Nanobody substitutions against a papain-family peptidase domain

The surface that the binder covers is a patch of helices and adjoining loops on a peptidase C1A papain C-terminal domain-containing protein from a Verrucomicrobiota bacterium. The binder is a nanobody. Every structure and binding effect described here is inferred by computation, and none has been observed experimentally.

Target sequence: MSPHVGEIDGDPMTQTQVHALGPILNQQKTQSCVGHGWTLFVTSAPQLTSPGPDPYRIYHEAQELDDIAGEEPIYFGTTVRAGAKAMLQDGWITGDYVWAEDARVLWKYVLTRGPVVLGSDWFEGMNRVDNNGFVALSGARVGGHCYLCYGVSASDRAFLCANSWGKTWGDGGIFLFRFDDVRTLFWRQQMVACSAVESG

Starting nanobody: QVQLQESGGGLVQAGGSLRLSCAASGNSLEGLDTGWYRQAPGKEREFVAGILDDKLDYADSVKGRFTISRDNAKNTVYLQMNSLKPEDTAVYYCAALDEYISEWYWGQGTQVTVSS

Computed backbone of the complex, before any changes:
Amino acid sequence: MSPHVGEIDGDPMTQTQVHALGPILNQQKTQSCVGHGWTLFVTSAPQLTSPGPDPYRIYHEAQELDDIAGEEPIYFGTTVRAGAKAMLQDGWITGDYVWAEDARVLWKYVLTRGPVVLGSDWFEGMNRVDNNGFVALSGARVGGHCYLCYGVSASDRAFLCANSWGKTWGDGGIFLFRFDDVRTLFWRQQMVACSAVESG
Amino acid sequence: QVQLQESGGGLVQAGGSLRLSCAASGNSLEGLDTGWYRQAPGKEREFVAGILDDKLDYADSVKGRFTISRDNAKNTVYLQMNSLKPEDTAVYYCAALDEYISEWYWGQGTQVTVSS
């Protein structure tokens, strides 16, 4: 049992929680999704940091901290772990960062604690939402991406996620991600999920 | 608790076939997610095939060549590996996940070596 998941009465999959989001961001044509994901993490509830960090500065600091040799212009992108390290180093988060290892732990954490920064492979079917706001885990892999899970919806059996492609993308900048699709990504080892606990 | 024991590995010529078995004891595999992973020397462990709520999933590198199945009566998961290639050489691990308690179970691994 994870020490970072709160007490839950009954089946957590029948319960809904939505944490208030900070302002939706737009990374434009850059590879800085990790910086944007972590920025939205701290500007969202419960932390509600205002103003948040510069997401581009966090991205570049994360590149210096990751296990991958190089940084721009030689190497593009970074990891969710390196983003967490940059946030901690600069004092934007003050506790330990923690990991959800599967979709049910992720659900329980979001239900009882707070938002979670997700990093995953990204597929063609995830480039747009359907009429109900869902992305689809379908089509070819187009790369990796980082975004914020800020809620869980029992009625949709889905995670509520915020992208960093501006408010005109998706459903006002957000999308629903089916529980079963997230579960599949964890099994494929194509998803990581990281959050930060408050100090004291 | 579930204990997993793999068998069926060995040396095989390229183009050949092997069938891996993963026998479970201590508790039933019913209701658990189950699958196979592999690790080549000096590389990260990677997903091969899984059964998630009776839906089958495969890594792109093995689609059409490998088939996963489960026999609940025998409490055993199988991996049928056809058209084997040298790049399939690895230690193959059986895994199960009890998602309700977030408990992963792993076998000891079985070596598969594909000679060219």

Residues are numbered sequentially along each chain, without an antibody numbering scheme. All substitutions are in the binder. Each trial builds on the current lead, the best design so far, and is compared with it.

1. The variant carrying S28->T, D53->G and Y100->D is predicted to associate far more readily than the starting design. In CDR3, D100 keeps the backbone hydrogen bond to target K108 and adds a salt bridge to target R104. In CDR2, G53 gives up a salt bridge to target R183 but removes a negative charge near target D180. Position 28, in CDR1, makes no lasting contact either way. The credit cannot be divided, and all three substitutions enter the current lead.

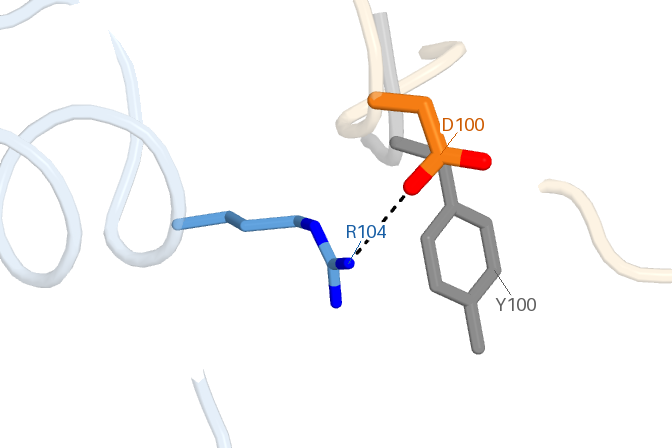
Y100->D beside target R104, with the old side chain gray, the new one orange and target residues blue. Throughout, dashed lines are the polar contacts of just the one model drawn; a bond that most other predictions lack is treated as absent in the text.

2. The predicted effect of G53->N, L97->V and D100->E is strongly detrimental. N53 hydrogen-bonds to target R183, but neighboring binder L52 loses its contacts with that arginine. In CDR3, the shorter V97 still touches target W187 but no longer reaches target D102. E100 keeps the salt bridge to target R104, while its backbone hydrogen bond moves there from target K108. No single cause is isolated, and the lead stands.

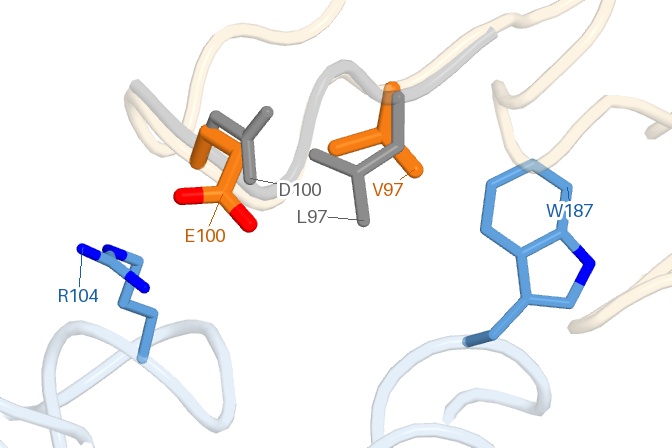
D100->E and L97->V with target R104 and W187, the old binder overlaid on the new pose.

3. Following L52->Q, the target is expected to be bound far worse. Leucine lies against target R183 and W187 and makes a backbone hydrogen bond to the arginine, whereas glutamine keeps only the tryptophan contact. Binder D100 also loses its bonds to target R104 and K108. A flexible, polar side chain may seat this loop less well, so L52 stays.

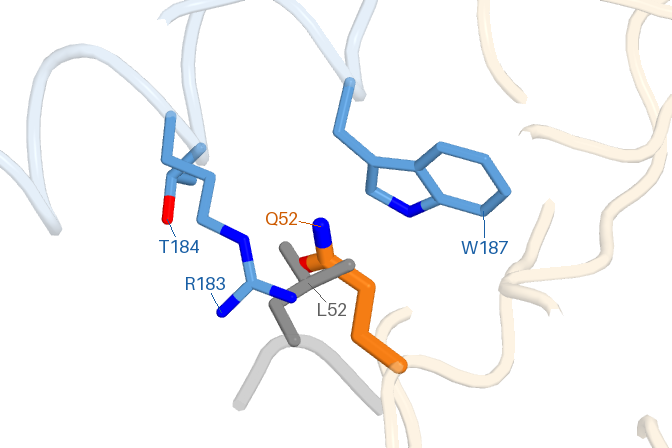
L52->Q with target R183, T184 and W187.

4. Incorporating D33->Y is predicted to boost affinity. This CDR1 aspartate only rests against target W187, while tyrosine both packs there and hydrogen-bonds to its backbone. In CDR3, binder E99 gains a hydrogen bond to the same tryptophan and a salt bridge to target R183. These gains apparently outweigh the contacts that binder framework residues Y37 and F47 lose with the tryptophan. Y33 joins the current lead.

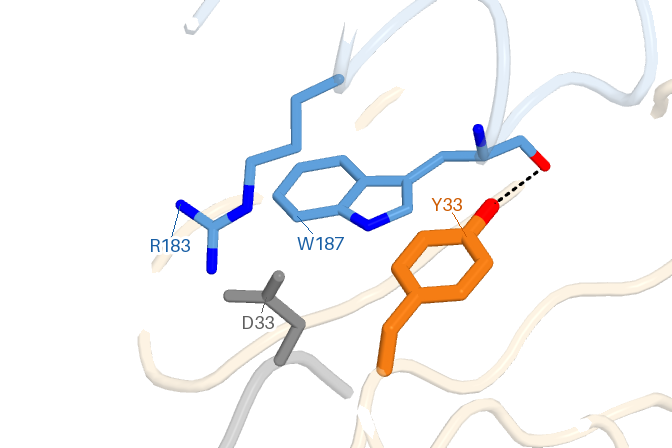
D33->Y with target R183 and W187.

5. What Y33->F, D57->Y and S102->V produce is much weaker predicted binding. The variant has no reliable bound model, so we can only consider what is removed. That includes the hydroxyl of Y33, the salt bridge from CDR2 residue D57 to target R188, and the hydrogen bond from CDR3 residue S102 to target D102. Any of these losses could matter, and none of the substitutions is kept.

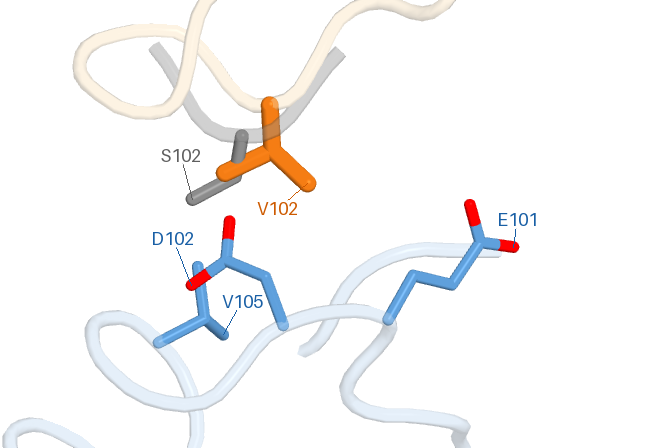
S102->V with target E101, D102 and V105.

6. For D57->N, E99->I and W104->L, the prediction is sharply reduced binding. The binder cannot be placed with confidence. In the lead, D57 and E99 pair with target R188 and R183, respectively, which neutral replacements cannot do by charge. Binder W104, in CDR3, lies against target W187 and hydrogen-bonds to the backbone of target E101, and leucine lacks both its ring and its side-chain donor. The lead is unchanged.

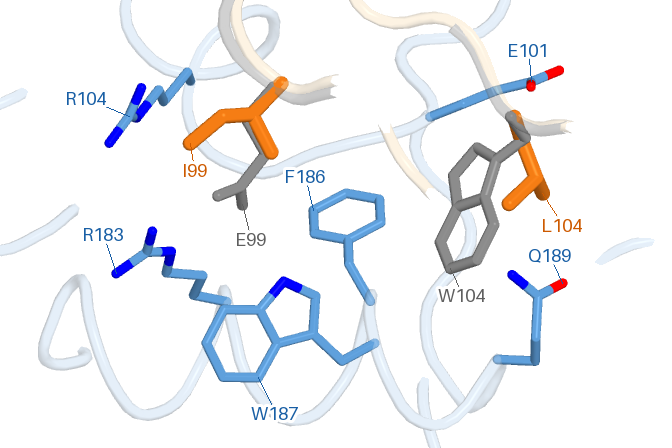
E99->I and W104->L with target E101, R104, R183, F186, W187 and Q189, the variant overlaid on the earlier design's pose.

7. The Y33->I variant is modelled as associating far less readily than the current lead. Isoleucine still touches target W187 but cannot make tyrosine's hydrogen bond, and binder E99 loses its hold on that residue too. Binder Y37 and F47 regain contact with the tryptophan, yet nonpolar packing alone seems an inadequate replacement. Y33 is retained.

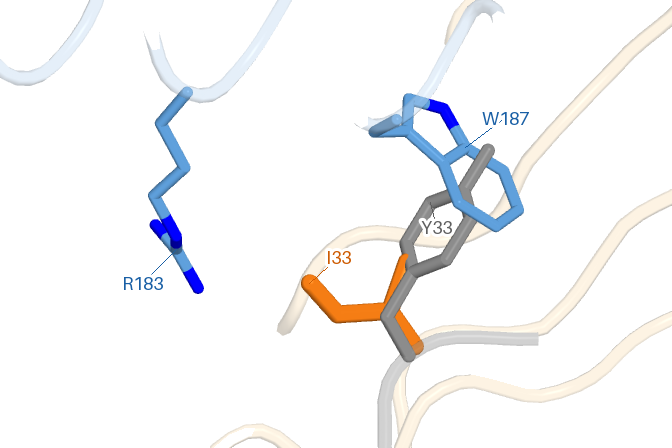
Y33->I with target R183 and W187.

8. The computed effect of L52->T, E99->G and S102->N is highly unfavorable. No trustworthy pose emerges, which leaves the explanation tentative. Glycine removes the side chain that links target R104, R183 and W187. Threonine offers less nonpolar surface than leucine, and asparagine may not reproduce serine's short hydrogen bond to target D102. All three are dropped.

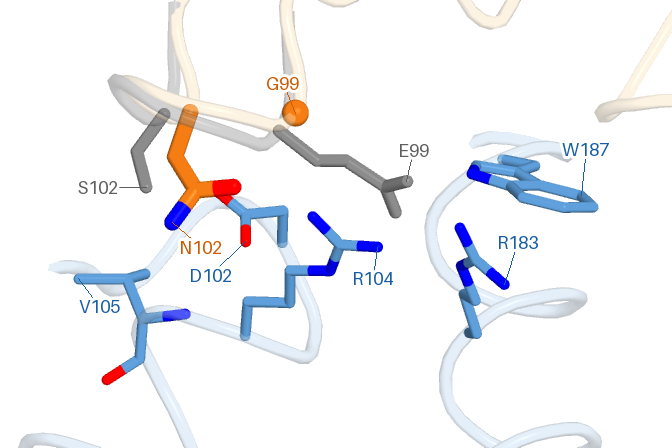
S102->N and E99->G with target D102, R104, V105, R183 and W187, the variant overlaid on the earlier design's pose.

9. After Y33->G, the target is predicted to be held far less well. With no side chain, position 33 only grazes target W187, and its hydrogen bond disappears. Binder F47 and L97 pick up contacts with the tryptophan, but E99 loses its own. Tyrosine may therefore help position E99 as well as making direct contact, and it remains in the lead.

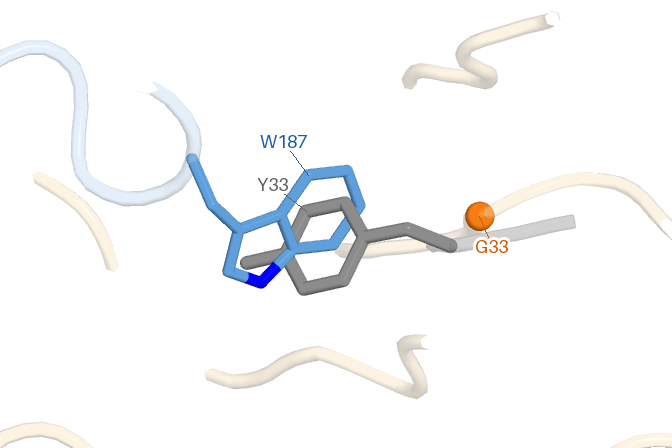
Y33->G with target W187.

10. Introducing S102->I is expected to reduce affinity greatly. Serine touches target V105 and hydrogen-bonds to target D102. Isoleucine packs against both but offers the carboxylate no polar partner. Binder W104 also loses its hydrogen bond to target E101, suggesting that the branched side chain disturbs the fit of CDR3. Serine stays.

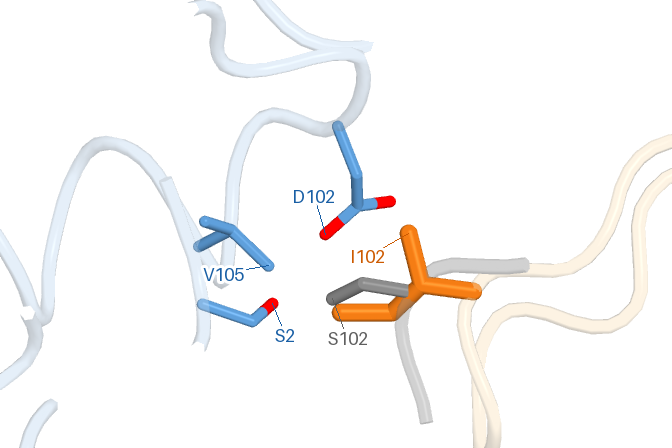
S102->I with target S2, D102 and V105.

11. Together, Y33->Q, D57->P and S102->R yield much weaker computed binding. There is no dependable pose to inspect. Glutamine removes the ring beside target W187, and proline gives up the charge pairing with target R188 while constraining the backbone. Arginine could in principle pair with target D102, but it is much longer than serine. The lead carries on without them.

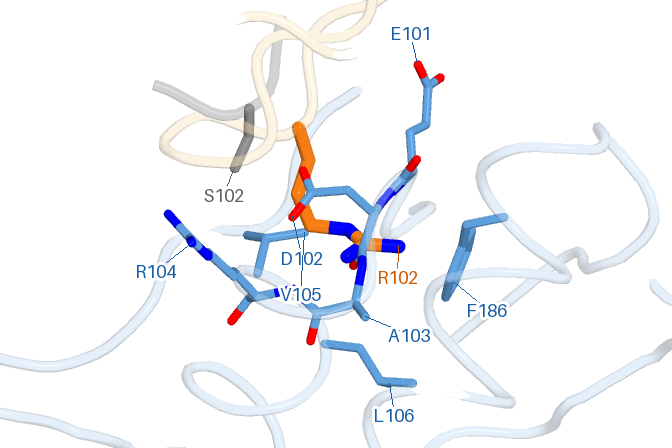
S102->R with target E101, D102, A103, R104, V105, L106 and F186, the variant overlaid on the earlier design's pose.

12. The prediction for Y33->R is a large drop in binding. Arginine lies against target W187 but loses the hydrogen bond to its backbone and brings a positive charge close to target R183. Binder E99 again loses its tryptophan contacts. Repulsion probably adds to losses shared with the isoleucine and glycine variants, and Y33 is kept.

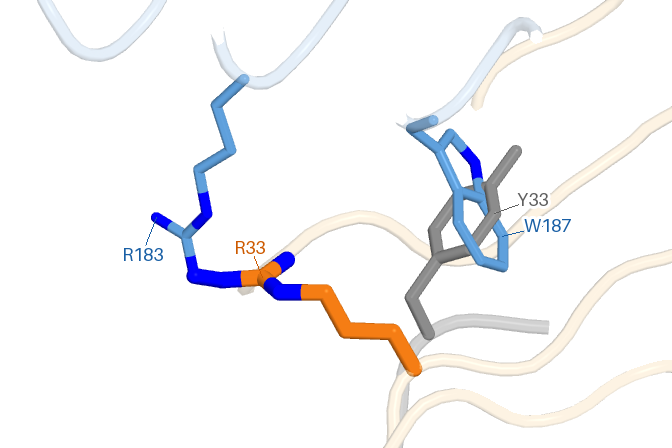
Y33->R with target R183 and W187.

13. With Y33->Q, L97->F and E99->F, the binder is expected to associate far less readily. Its placement is too uncertain to assign new contacts. The tyrosine ring is gone, a bulkier residue replaces the leucine beside target D102, and phenylalanine at 99 can make neither the salt bridge to target R183 nor the hydrogen bond to target W187. None is carried forward.

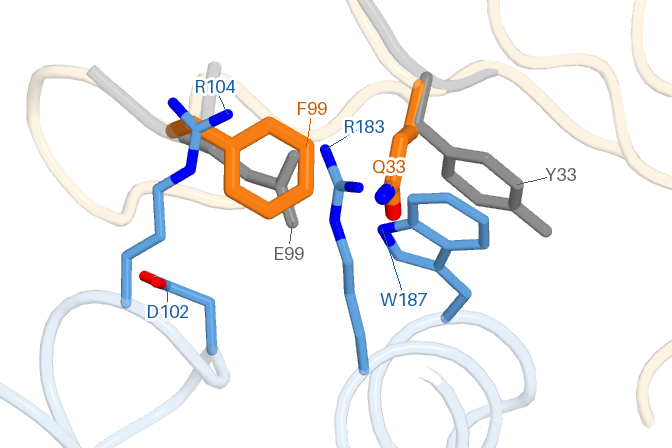
E99->F and Y33->Q with target D102, R104, R183 and W187, the variant overlaid on the earlier design's pose.

14. The modelled effect of L52->Y, D57->I and W104->L is severely detrimental. Y52 extends the packing from target W187 to target R183. I57 touches target T184 and W187 but forfeits the salt bridge to target R188, and L104 keeps none of tryptophan's steady contacts. The losses seem to outweigh the new packing, although this trial cannot separate them. The lead holds.

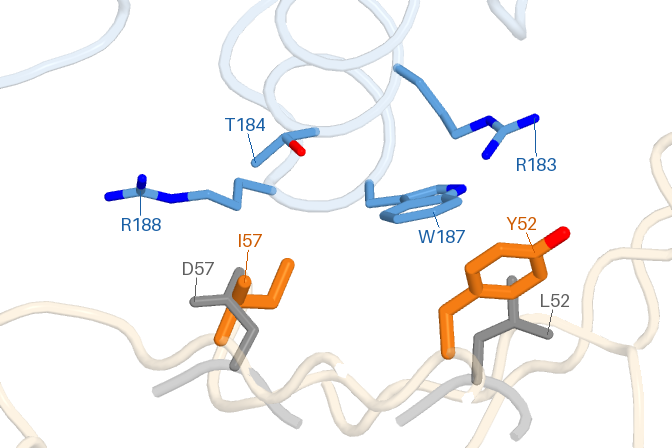
D57->I and L52->Y with target R183, T184, W187 and R188.

15. Following Y33->L, the target is predicted to be bound worse. Leucine packs against target R183 and W187, but the hydrogen bonds from binder positions 33 and 99 to the tryptophan are lost. The penalty is smaller than with isoleucine, glycine or arginine, perhaps because leucine's shape fits this spot better. Tyrosine stays.

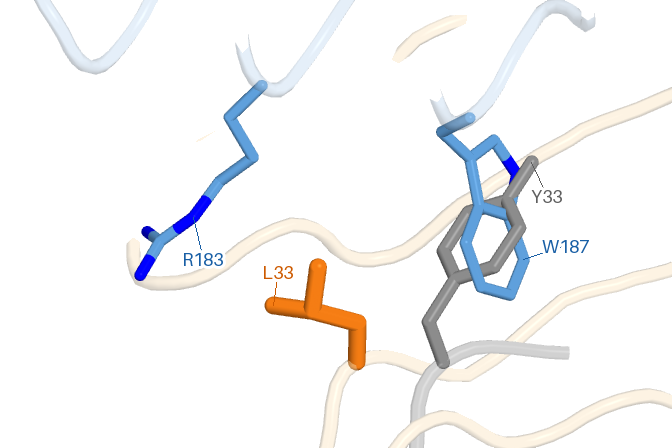
Y33->L with target R183 and W187.

16. Incorporating L52->Y alone is expected to raise affinity. In the current lead, leucine touches only target W187. Tyrosine keeps that contact and both packs against and hydrogen-bonds to target R183, while binder W104 gains contact with target Q189. A ring with a polar tip seems to suit this tryptophan and arginine pair, and Y52 is adopted. The loss in trial 14 thus probably comes from D57->I, W104->L or both.

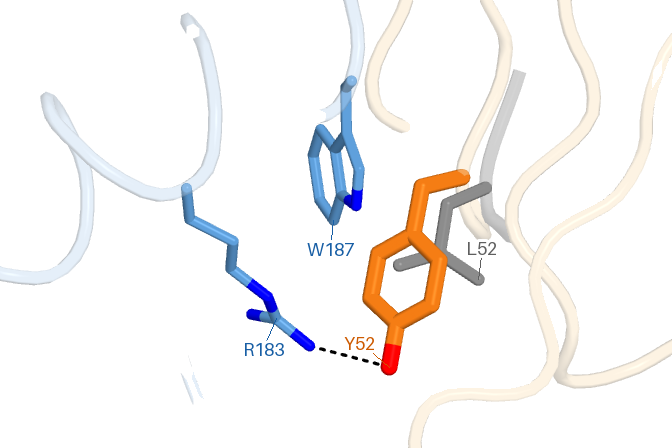
L52->Y with target R183 and W187.

The best design overall carries S28->T, D33->Y, L52->Y, D53->G and Y100->D. It has a confidently modelled interface and is predicted to bind far better than the starting nanobody.

Final nanobody: QVQLQESGGGLVQAGGSLRLSCAASGNTLEGLYTGWYRQAPGKEREFVAGIYGDKLDYADSVKGRFTISRDNAKNTVYLQMNSLKPEDTAVYYCAALDEDISEWYWGQGTQVTVSS

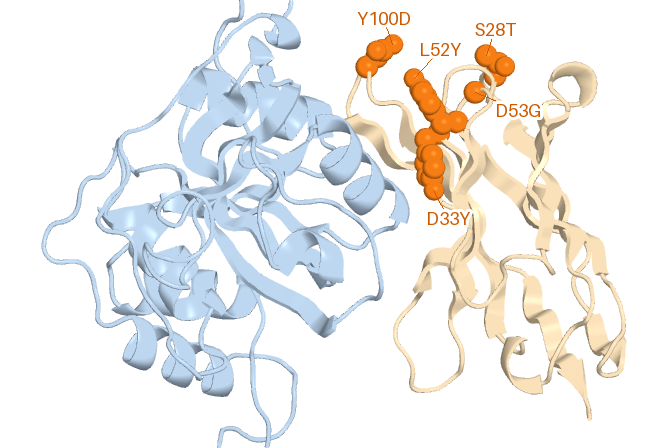
The whole final complex, with the target pale blue, the binder pale orange and side chains that differ from the start as orange spheres.

The predictions favor a binder that surrounds target W187, a helix residue, with side chains able both to pack and to hydrogen-bond. Tyrosines at binder positions 33 and 52 have the most direct support, since each helps as a lone substitution. Binder W104 packs on the same tryptophan, and framework residues Y37, F47 and W106 cover target R188 and Q189 between them.

Around this center, the predictions favor acidic partners for the target's arginines: binder E99 for R183, D100 for R104 and D57 for R188. The evidence for these, and for W104, comes only from combined substitutions. Beside target D102, a small hydrogen-bonding serine at binder position 102 is preferred to isoleucine.

The models argue against an aliphatic, positively charged or absent side chain at binder position 33, glutamine at 52, and nonpolar bulk at 102. They also caution against trading the interface's salt bridges and hydrogen bonds for hydrophobic contact alone.